# Tuning a helical minibinder against a Janthinobacterium surface adhesin

The starting design is a helical minibinder of 83 residues that lays its fourth helix across the strands and loops of its target. That target is a surface-adhesin E family protein, or possibly one domain of it, from an unclassified Janthinobacterium.

Target sequence: MKKTLIGLALFSLIGIANAEPARFMLHLSSKEKAIFIFEKDIEKNKKIVRASIQQIENPRYVNVGDFYSRQGRWEANCAKRTIQVLSVVTHDLNGKPTSVSNVPTDFLPLIPGTYSADFFEILCNPKFPNIESLTKPIDDHKEYAKKAFRVFEEHSSK

Starting binder: MAEDLTGLSDEELERIMEEMERRHEEAMKDPEATQEKLEALREAVRSRPELAGMYARLSWKSQMSQTAASRAAVRRLRRRRGR

Here is the predicted structure of the unmutated complex.
């Protein structure tokens, strides 16, 4: 009963290319971090939605020895109203993987005002990923993040 | 309060980190204490790099679970400590 799904999940995690188009999530990003959802690995199966999300850190605010981005597989169960992170990969400044956790988190809170509640509403929106809170696909999201950080920093200095 | 986690066994560290994860609701009530424990784990990664994945997972969960009020409290803590 578990034979074919396990193989597909492994290839999904490993086969996701960093160069794939990504959508920027402005309202959850800041001068410290930029959050992207990869468009082409979105999976919708009945009421379960899975997507790969990357958080890129602004190098100006990252301490020596910390990672510069995290990419994780997120899963929302829109019927049971749960959301969790299934796995996380970290990257160094050059985008090279540095660590992995394949231990899922427990369920994250859906209290209004949390990032996890916002992610849940986004993933479970029937029009996802074509919704106003996400940009159109961006081809070079790493360069986009650098530009976004400059804009955020300019607004903070005011 | 920076705890030194480098002297604990792998099982002791796993138990501590799993307890932090299980007590998520309590952690949301005291975001500064939660951030201090996460900072201790981050420091432990310097001598035990195999903990980096656990830190990435737990810190991301903590960040994504914050309310607006807890985000402000953590930002104030980071400014006072140079983070």
């Amino acid at each position: 009963m578990k034979k074919t799904l396990i193989g597909l999940a492994l290839f999904s995690l490993i086969g996701i290319a960093n160069a794939e188009p990504a959508r920027f999530m402005l309202h959850l990003s800041s001068k410290e971090k930029a959050i992207f959802i990869f468009e082409k690995d979105i999976e919708k199966n009945k009421k379960i939605v899975r997507a790969s999300i990357q958080q890129i850190e602004n190098p100006r605010y990252v301490n020596v020895g910390d990672f510069y981005s995290r990419q994780g597989r997120w899963e929302a169960n829109c019927a049971k109203r749960t959301i969790q992170v299934l796995s996380v990969v970290t990257h160094d400044l050059n985008g090279k993987p540095t660590s992995v956790s394949n231990v899922p988190t427990d369920f994250l809170p859906l209290i209004p005002g949390t990032y996890s509640a916002d992610f849940f509403e986004i993933l479970c929106n029937p029009k996802f990923p074509n919704i106003e809170s996400l940009t159109k696909p961006i081809d070079d999201h790493k360069e986009y993040a650098k530009k976004a950080f400059r804009v955020f920093e300019e607004h903070s200095s005011k | 309060m920076a705890e030194d986690l480098t002297g604990l066994s792998d099982e002791e560290l796993e138990r501590i980190m799993e307890e932090m994860e299980r007590r998520h609701e309590e952690a949301m009530k005291d975001p500064e204490a939660t951030q201090e424990k996460l900072e201790a784990l981050r420091e432990a990664v310097r001598s035990r790099p195999e903990l980096a994945g656990m830190y990435a997972r737990l810190s991301w969960k903590s960040q994504m679970s914050q309310t607006a009020a807890s985000r402000a409290a953590v930002r104030r803590l980071r400014r006072r400590r140079g983070r």

The structures here are computer models, and every effect on binding is a prediction drawn from them rather than a measurement.

On helix 4, the binder's Trp60 nestles among the target's Ile53, Gln55, Arg70, Gln71, Gly72, Trp74, Val85 and Val88. One turn along, binder Met64 meets the target's Trp74, Tyr115 and Phe119. Binder Arg57, Lys61 and Ser65 follow the target's stretch from Ser101 to Pro109, while the other helices add contacts around the edges.

Each variant mutates the binder and is compared with the incumbent, the best design so far.

## Arg71Tyr

Computationally, the binder carrying Arg71Tyr binds far less favorably than the incumbent. Binder Arg71, on helix 5, rests against the target's Tyr115, and the variant yields no reliable bound structure. Pairing aromatic rings can look attractive, but a rigid tyrosine may be unable to lie where the long, flexible arginine does.

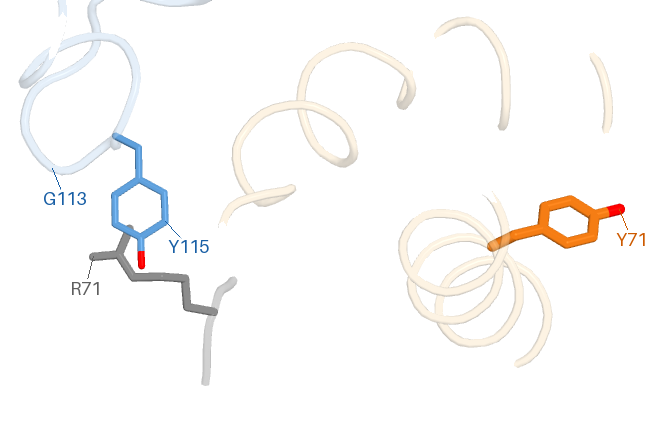
Arg71Tyr laid onto the incumbent's pose near target Gly113 and Tyr115, with the old side chain gray, the new one orange and target residues blue. Here and below, any dashes link polar atoms that lie close in one sampled model; the description keeps to bonds found in a majority of the models.

## Thr67Asp

With Thr67Asp, predicted binding is greatly diminished. Binder Thr67 sits in a loop and only grazes the target's Gly113 and Thr114. The variant cannot be placed with confidence, perhaps because aspartate brings a charge that is costly to shield from water.

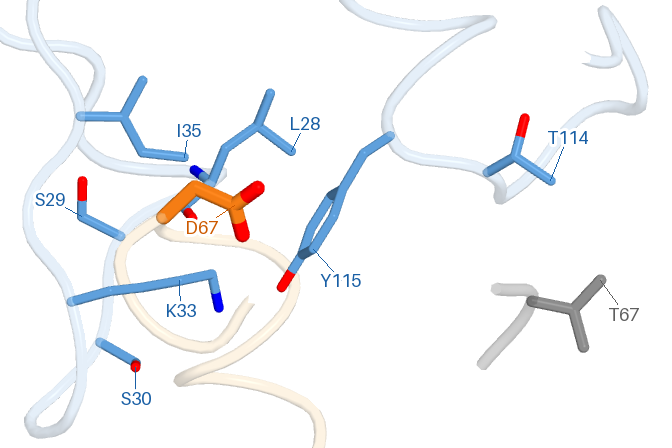
Thr67Asp laid onto the incumbent's pose, with target residues including Lys33, Thr114 and Tyr115.

## Gly53Ala and Lys61Phe

Predicted affinity for Gly53Ala with Lys61Phe is severely compromised. On helix 4, binder Gly53 skims the target's Ser99, Val100 and Ser101. Binder Lys61 lies against target Thr105 and Leu108 and forms a salt bridge with Asp106. The pair adds a methyl group at one site and trades a charge for a ring at the other. No dependable pose emerges, and this variant cannot assign the loss to either mutation.

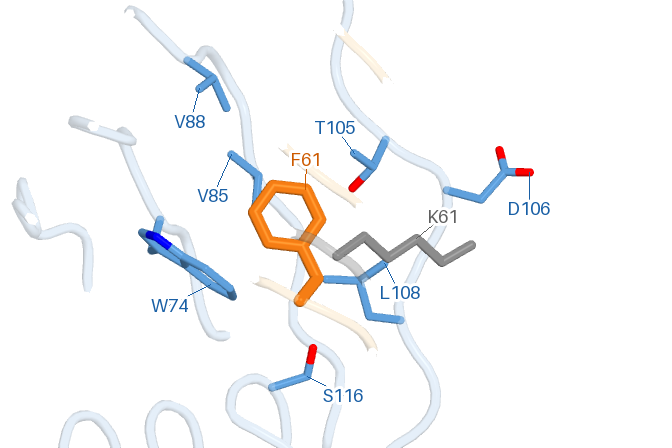
Lys61Phe, with target residues including Thr105, Asp106 and Leu108.

## Ala52Gln and Gly53Ala

The affinity of the Ala52Gln, Gly53Ala variant is estimated to be far lower than the incumbent's. Binder Ala52 just brushes target Ser99, and enlarging both it and its neighbor leaves the binding mode uncertain. Both variants containing Gly53Ala fare badly, which could mean that the target's strand leaves little room here, although that mutation is never tested alone.

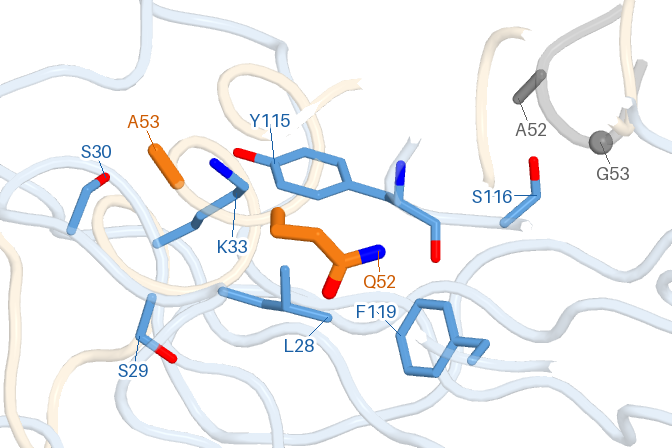
Gly53Ala and Ala52Gln laid onto the incumbent's pose, with target residues including Lys33, Tyr115 and Phe119.

## Arg57Lys

In the calculations, the Arg57Lys binder compares very unfavorably with the incumbent. Binder Arg57 hydrogen-bonds to target Ser101 and runs alongside Val103 and Thr105. Lysine keeps the positive charge, yet no convincing complex forms. The likely lesson is that this site uses arginine's flat guanidinium group, with its reach and spread of hydrogen-bond donors.

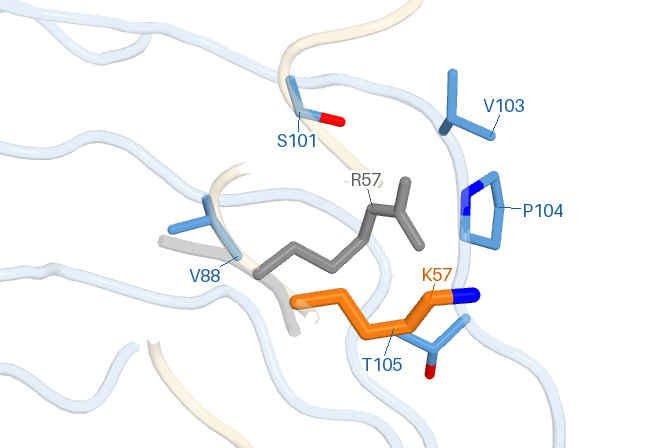
Arg57Lys, with target residues including Ser101, Val103 and Thr105.

## Met64Phe

Met64Phe sharply weakens modelled binding. Binder Met64 fits against the target's Trp74, Tyr115 and Phe119, while its backbone hydrogen-bonds to Tyr115 and Ser116. Phenylalanine is also hydrophobic, but the variant has no well-defined pose. Methionine can bend between aromatic rings in a way that a broad, stiff side chain probably cannot.

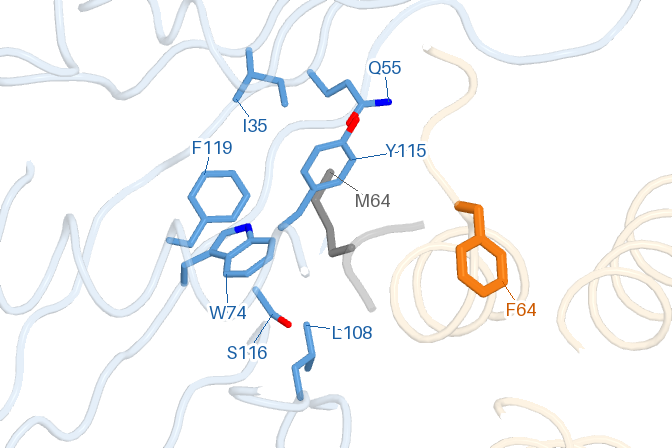
Met64Phe laid onto the incumbent's pose, with target residues including Trp74, Tyr115 and Phe119.

## Arg42Leu

For Arg42Leu, computed affinity is badly impaired. Binder Arg42 reaches from helix 3 to form a salt bridge with target Asp66. Leucine is shorter and uncharged, so it cannot make that bridge. The model no longer settles on a pose, suggesting that this peripheral charge pair helps orient the binder.

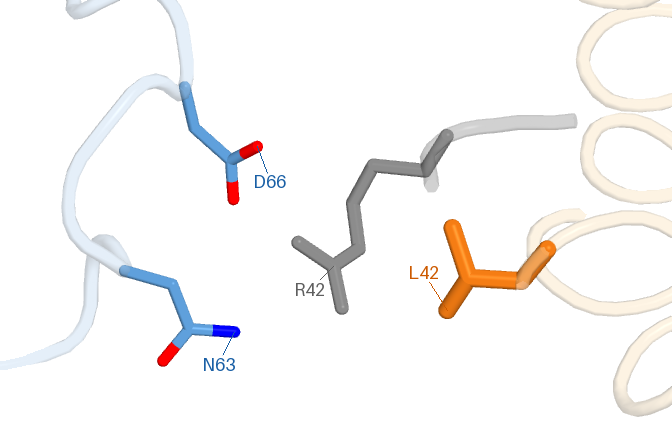
Arg42Leu laid onto the incumbent's pose beside target Asn63 and Asp66.

## Arg46Asn and Arg57Pro

The Arg46Asn, Arg57Pro variant is expected to have much lower affinity than the incumbent. Binder Arg46, on helix 3, has no persistent target contact at this stage, whereas Arg57 engages target Ser101, Val103 and Thr105. Proline removes the guanidinium and tends to kink a helix. That could explain the lack of a trustworthy pose, though Arg46Asn may contribute too.

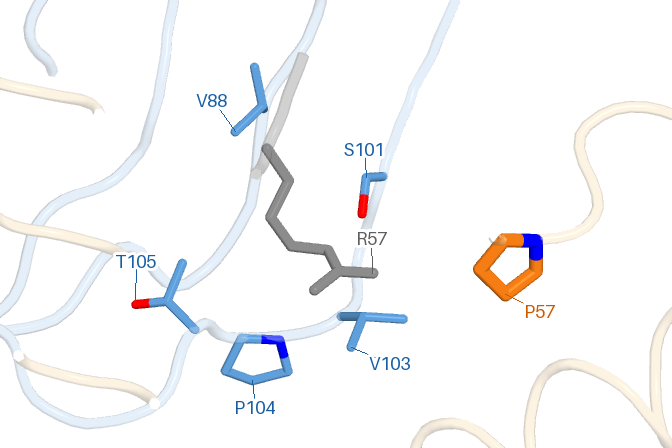
Arg57Pro laid onto the incumbent's pose, with target residues including Ser101, Val103 and Thr105.

## Lys61Asn

Computationally, Lys61Asn leaves the binder far behind the incumbent, and no credible complex results. Binder Lys61 offers both a charge to target Asp106 and a long hydrocarbon stem to Thr105 and Leu108. Short, polar asparagine supplies neither, so this variant does not tell us which matters more.

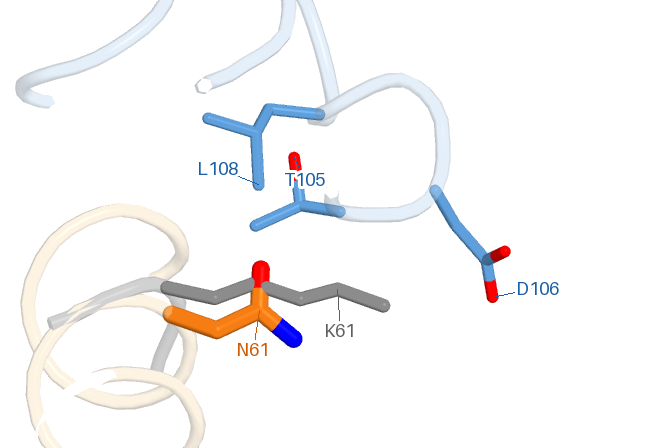
Lys61Asn beside target Thr105, Asp106 and Leu108.

## Met64Gln

With Met64Gln, predicted binding drops steeply. Glutamine resembles methionine in length and flexibility, but it would bring a polar amide against the target's Trp74, Tyr115 and Phe119. The variant's placement is unreliable. Read alongside Met64Phe, this suggests that the site needs both a nonpolar surface and a suitable shape.

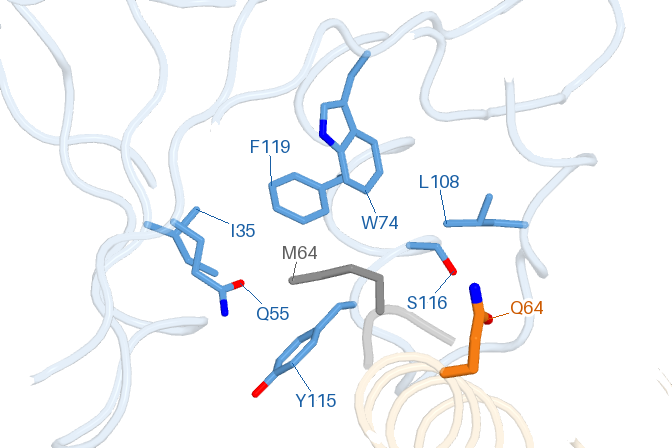
Met64Gln laid onto the incumbent's pose, with target residues including Trp74, Tyr115 and Phe119.

## Glu3Ile and Lys61Phe

Predicted affinity for Glu3Ile with Lys61Phe is improved, and this variant becomes the incumbent, carrying both mutations forward. Binder position 3, in a loop near the N-terminus, makes no lasting target contact as either residue. Binder Phe61 gives up the salt bridge and instead lies against the target's Thr105, Asp106 and Leu108.

A ring plausibly covers this loop well, which would also fit the poor showing of the small asparagine. The gain still belongs to the pair, since neither mutation is isolated. Because Phe61 is accommodated here, Gly53Ala becomes the stronger suspect in their earlier combination.

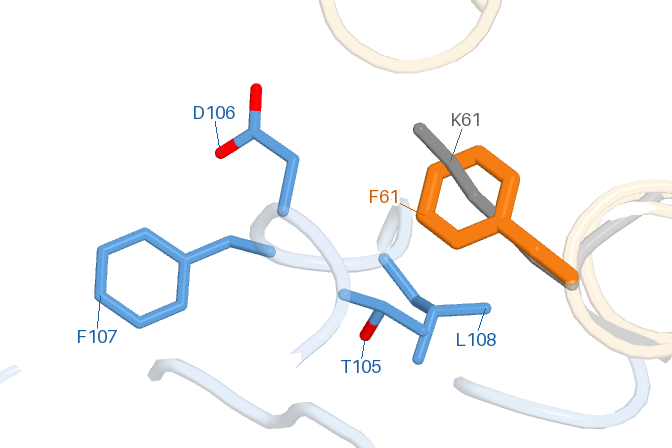
Lys61Phe beside target Thr105, Asp106, Phe107 and Leu108.

## Met64Gln on the Ile3, Phe61 background

Here the Met64Gln variant's affinity is estimated to be far below that of the new incumbent. Binder Met64 still occupies the site formed by target Trp74, Tyr115 and Phe119, and replacing it again leaves the pose unresolved. Having Phe61 nearby apparently does not compensate for a polar group among those rings.

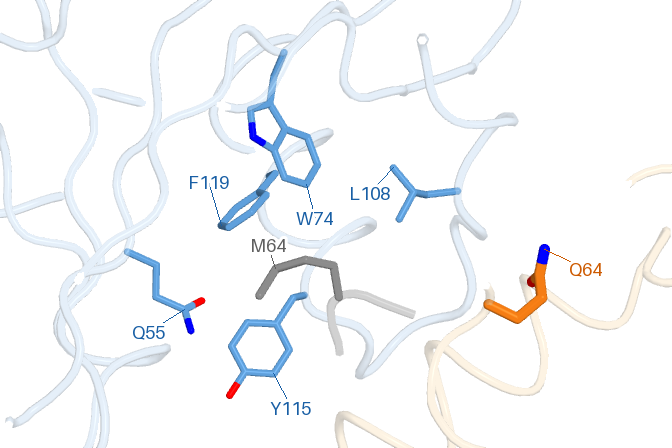
Met64Gln laid onto the incumbent's pose, with target residues including Trp74, Leu108 and Tyr115.

## His24Pro and Met64Gln

The binder carrying His24Pro and Met64Gln is computed to bind much less favorably than the incumbent. Binder His24 leans on target Pro109, and proline could disturb both that contact and helix 2. No firm pose is found, but Met64Gln alone already has that effect, so we learn little about position 24.

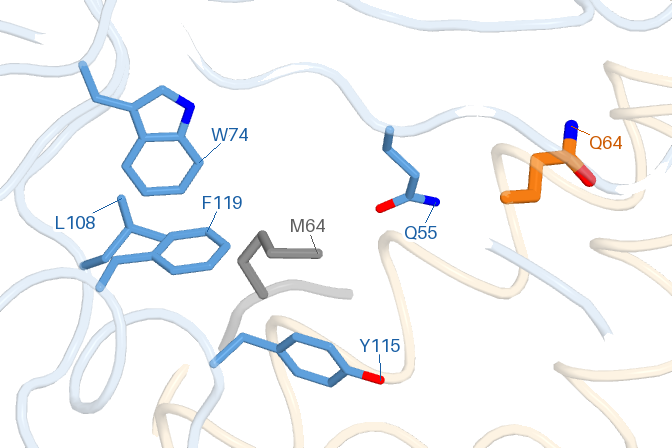
Met64Gln laid onto the incumbent's pose, with target residues including Trp74, Tyr115 and Phe119.

## Ala52Gly and Ser65Ala

With Ala52Gly and Ser65Ala, modelled binding is greatly reduced. Binder Ala52 lightly touches target Ser99, and binder Ser65 sits against target Pro109. Glycine may loosen helix 4, while alanine removes a hydroxyl at the interface. These modest contacts do not readily explain why the pose becomes uncertain, and the two effects cannot be separated.

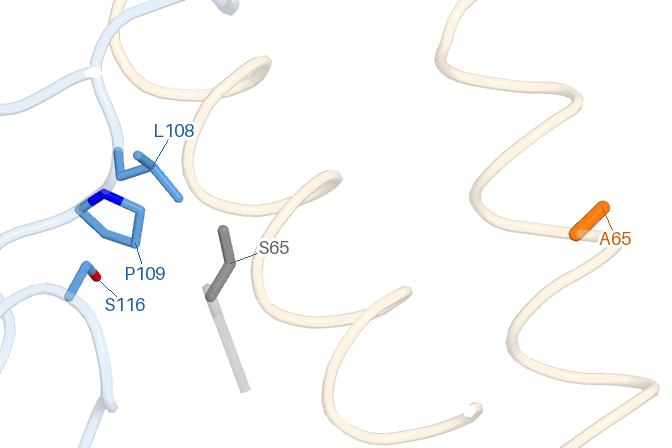
Ser65Ala laid onto the incumbent's pose beside target Leu108, Pro109 and Ser116.

## Ser62Leu

For Ser62Leu, predicted affinity is greatly improved, and the variant becomes the incumbent. Neither serine nor leucine at this helix 4 position makes a steady contact with the target. The changes appear elsewhere: binder Arg42 now nestles against target Asp66, and binder Glu21 presses against target Asp106 despite their like charges. Binder Arg57 loses its hydrogen bond to target Ser101.

Direct contacts therefore do not explain the gain. Leucine favors helices more than serine does, and it may steady helix 4 or its fit against the rest of the binder.

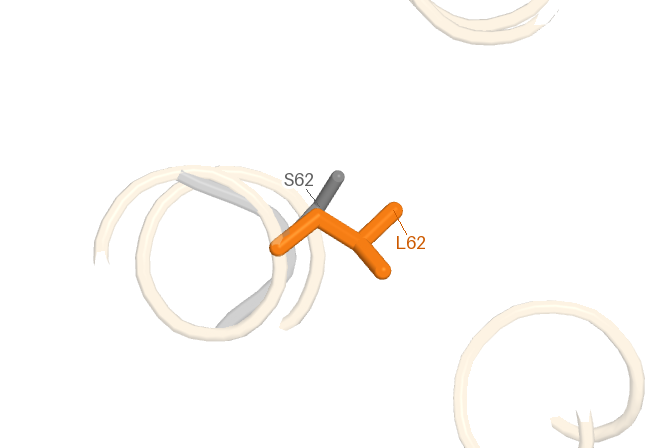
Ser62Leu, with no target residue close enough to be drawn.

## Trp60His and Met64Gln

The Trp60His, Met64Gln variant is expected to bind far more weakly than the incumbent. Binder Trp60 spreads over a patch that includes the target's Ile53, Arg70, Trp74 and Val88, and it hydrogen-bonds to target Gln55. The smaller, more polar histidine would cover less of that surface. The complex cannot be modelled confidently, but with Met64Gln present, the cost of Trp60His itself remains unknown.

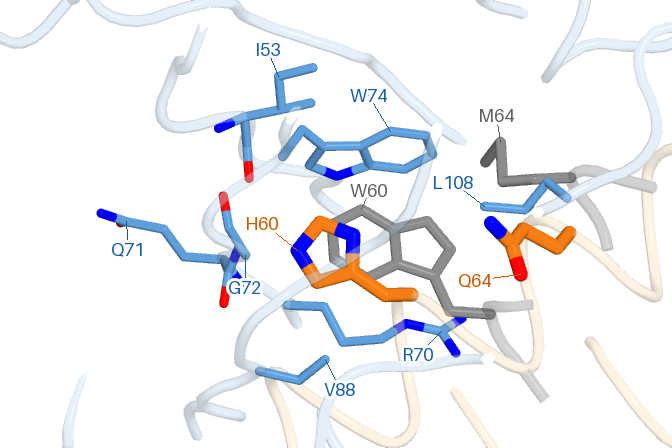
Trp60His and Met64Gln laid onto the incumbent's pose, with target residues including Ile53, Arg70, Trp74 and Val88.

## Glu21Asp

Computationally, the Glu21Asp binder falls far short of the incumbent. Binder Glu21, on helix 1, lies against target Asp106 and hydrogen-bonds to its backbone. Aspartate keeps the negative charge but is one methylene shorter, and it makes only glancing contact with Asp106. Reach appears to matter here, even between residues whose charges repel.

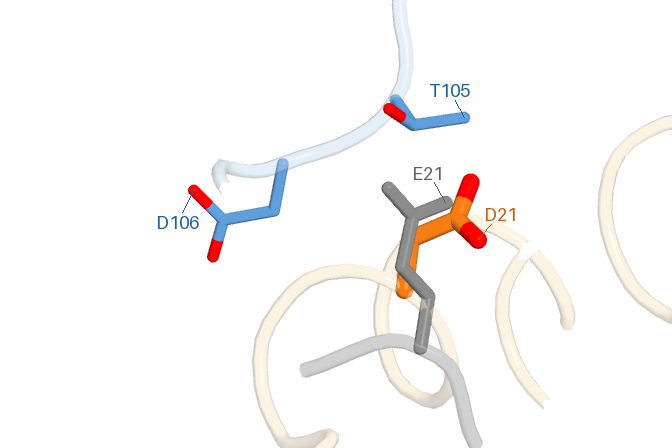
Glu21Asp beside target Thr105 and Asp106.

## What this target wants from a binder

The best design carries Glu3Ile, Lys61Phe and Ser62Leu. Its modelled interface is confident, and it is predicted to bind far better than the starting design.

Final binder: MAIDLTGLSDEELERIMEEMERRHEEAMKDPEATQEKLEALREAVRSRPELAGMYARLSWFLQMSQTAASRAAVRRLRRRRGR

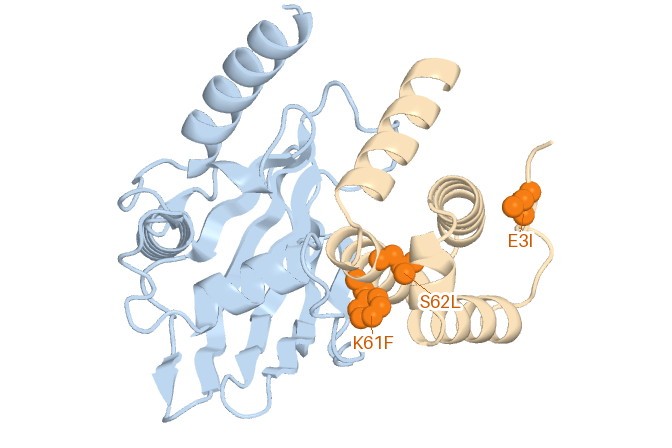
The whole final complex, with the target pale blue, the binder pale orange and the side chains that differ from the start shown as orange spheres.

The predictions favor an interface carried by helix 4. Binder Trp60 supplies a large ring to the target's strands, although its importance is inferred from contacts rather than from an isolated mutation. Position 64 wants a flexible, nonpolar methionine against target Trp74, Tyr115 and Phe119. Position 61 accommodates phenylalanine over the target's Thr105 to Leu108 loop, in a design that also has Ile3. Leucine is favored at position 62, apparently for an indirect reason.

Around that core, the models favor long, charged side chains. Binder Arg57 hydrogen-bonds to the backbone of target Val103 and Pro104 in the final complex. Binder Arg42 pairs with target Asp66, binder Arg71 rests on target Tyr115, and binder Glu21 reaches the backbone of target Asp106.

The predictions argue against glutamine or phenylalanine at binder position 64, asparagine at 61, aspartate at 67, leucine at 42 and tyrosine at 71. More tentatively, they discourage enlarging Gly53 or placing proline in the contacting helices. Even the conservative-looking Arg57Lys and Glu21Asp carry large predicted costs, so preserve a side chain's reach and shape as well as its charge.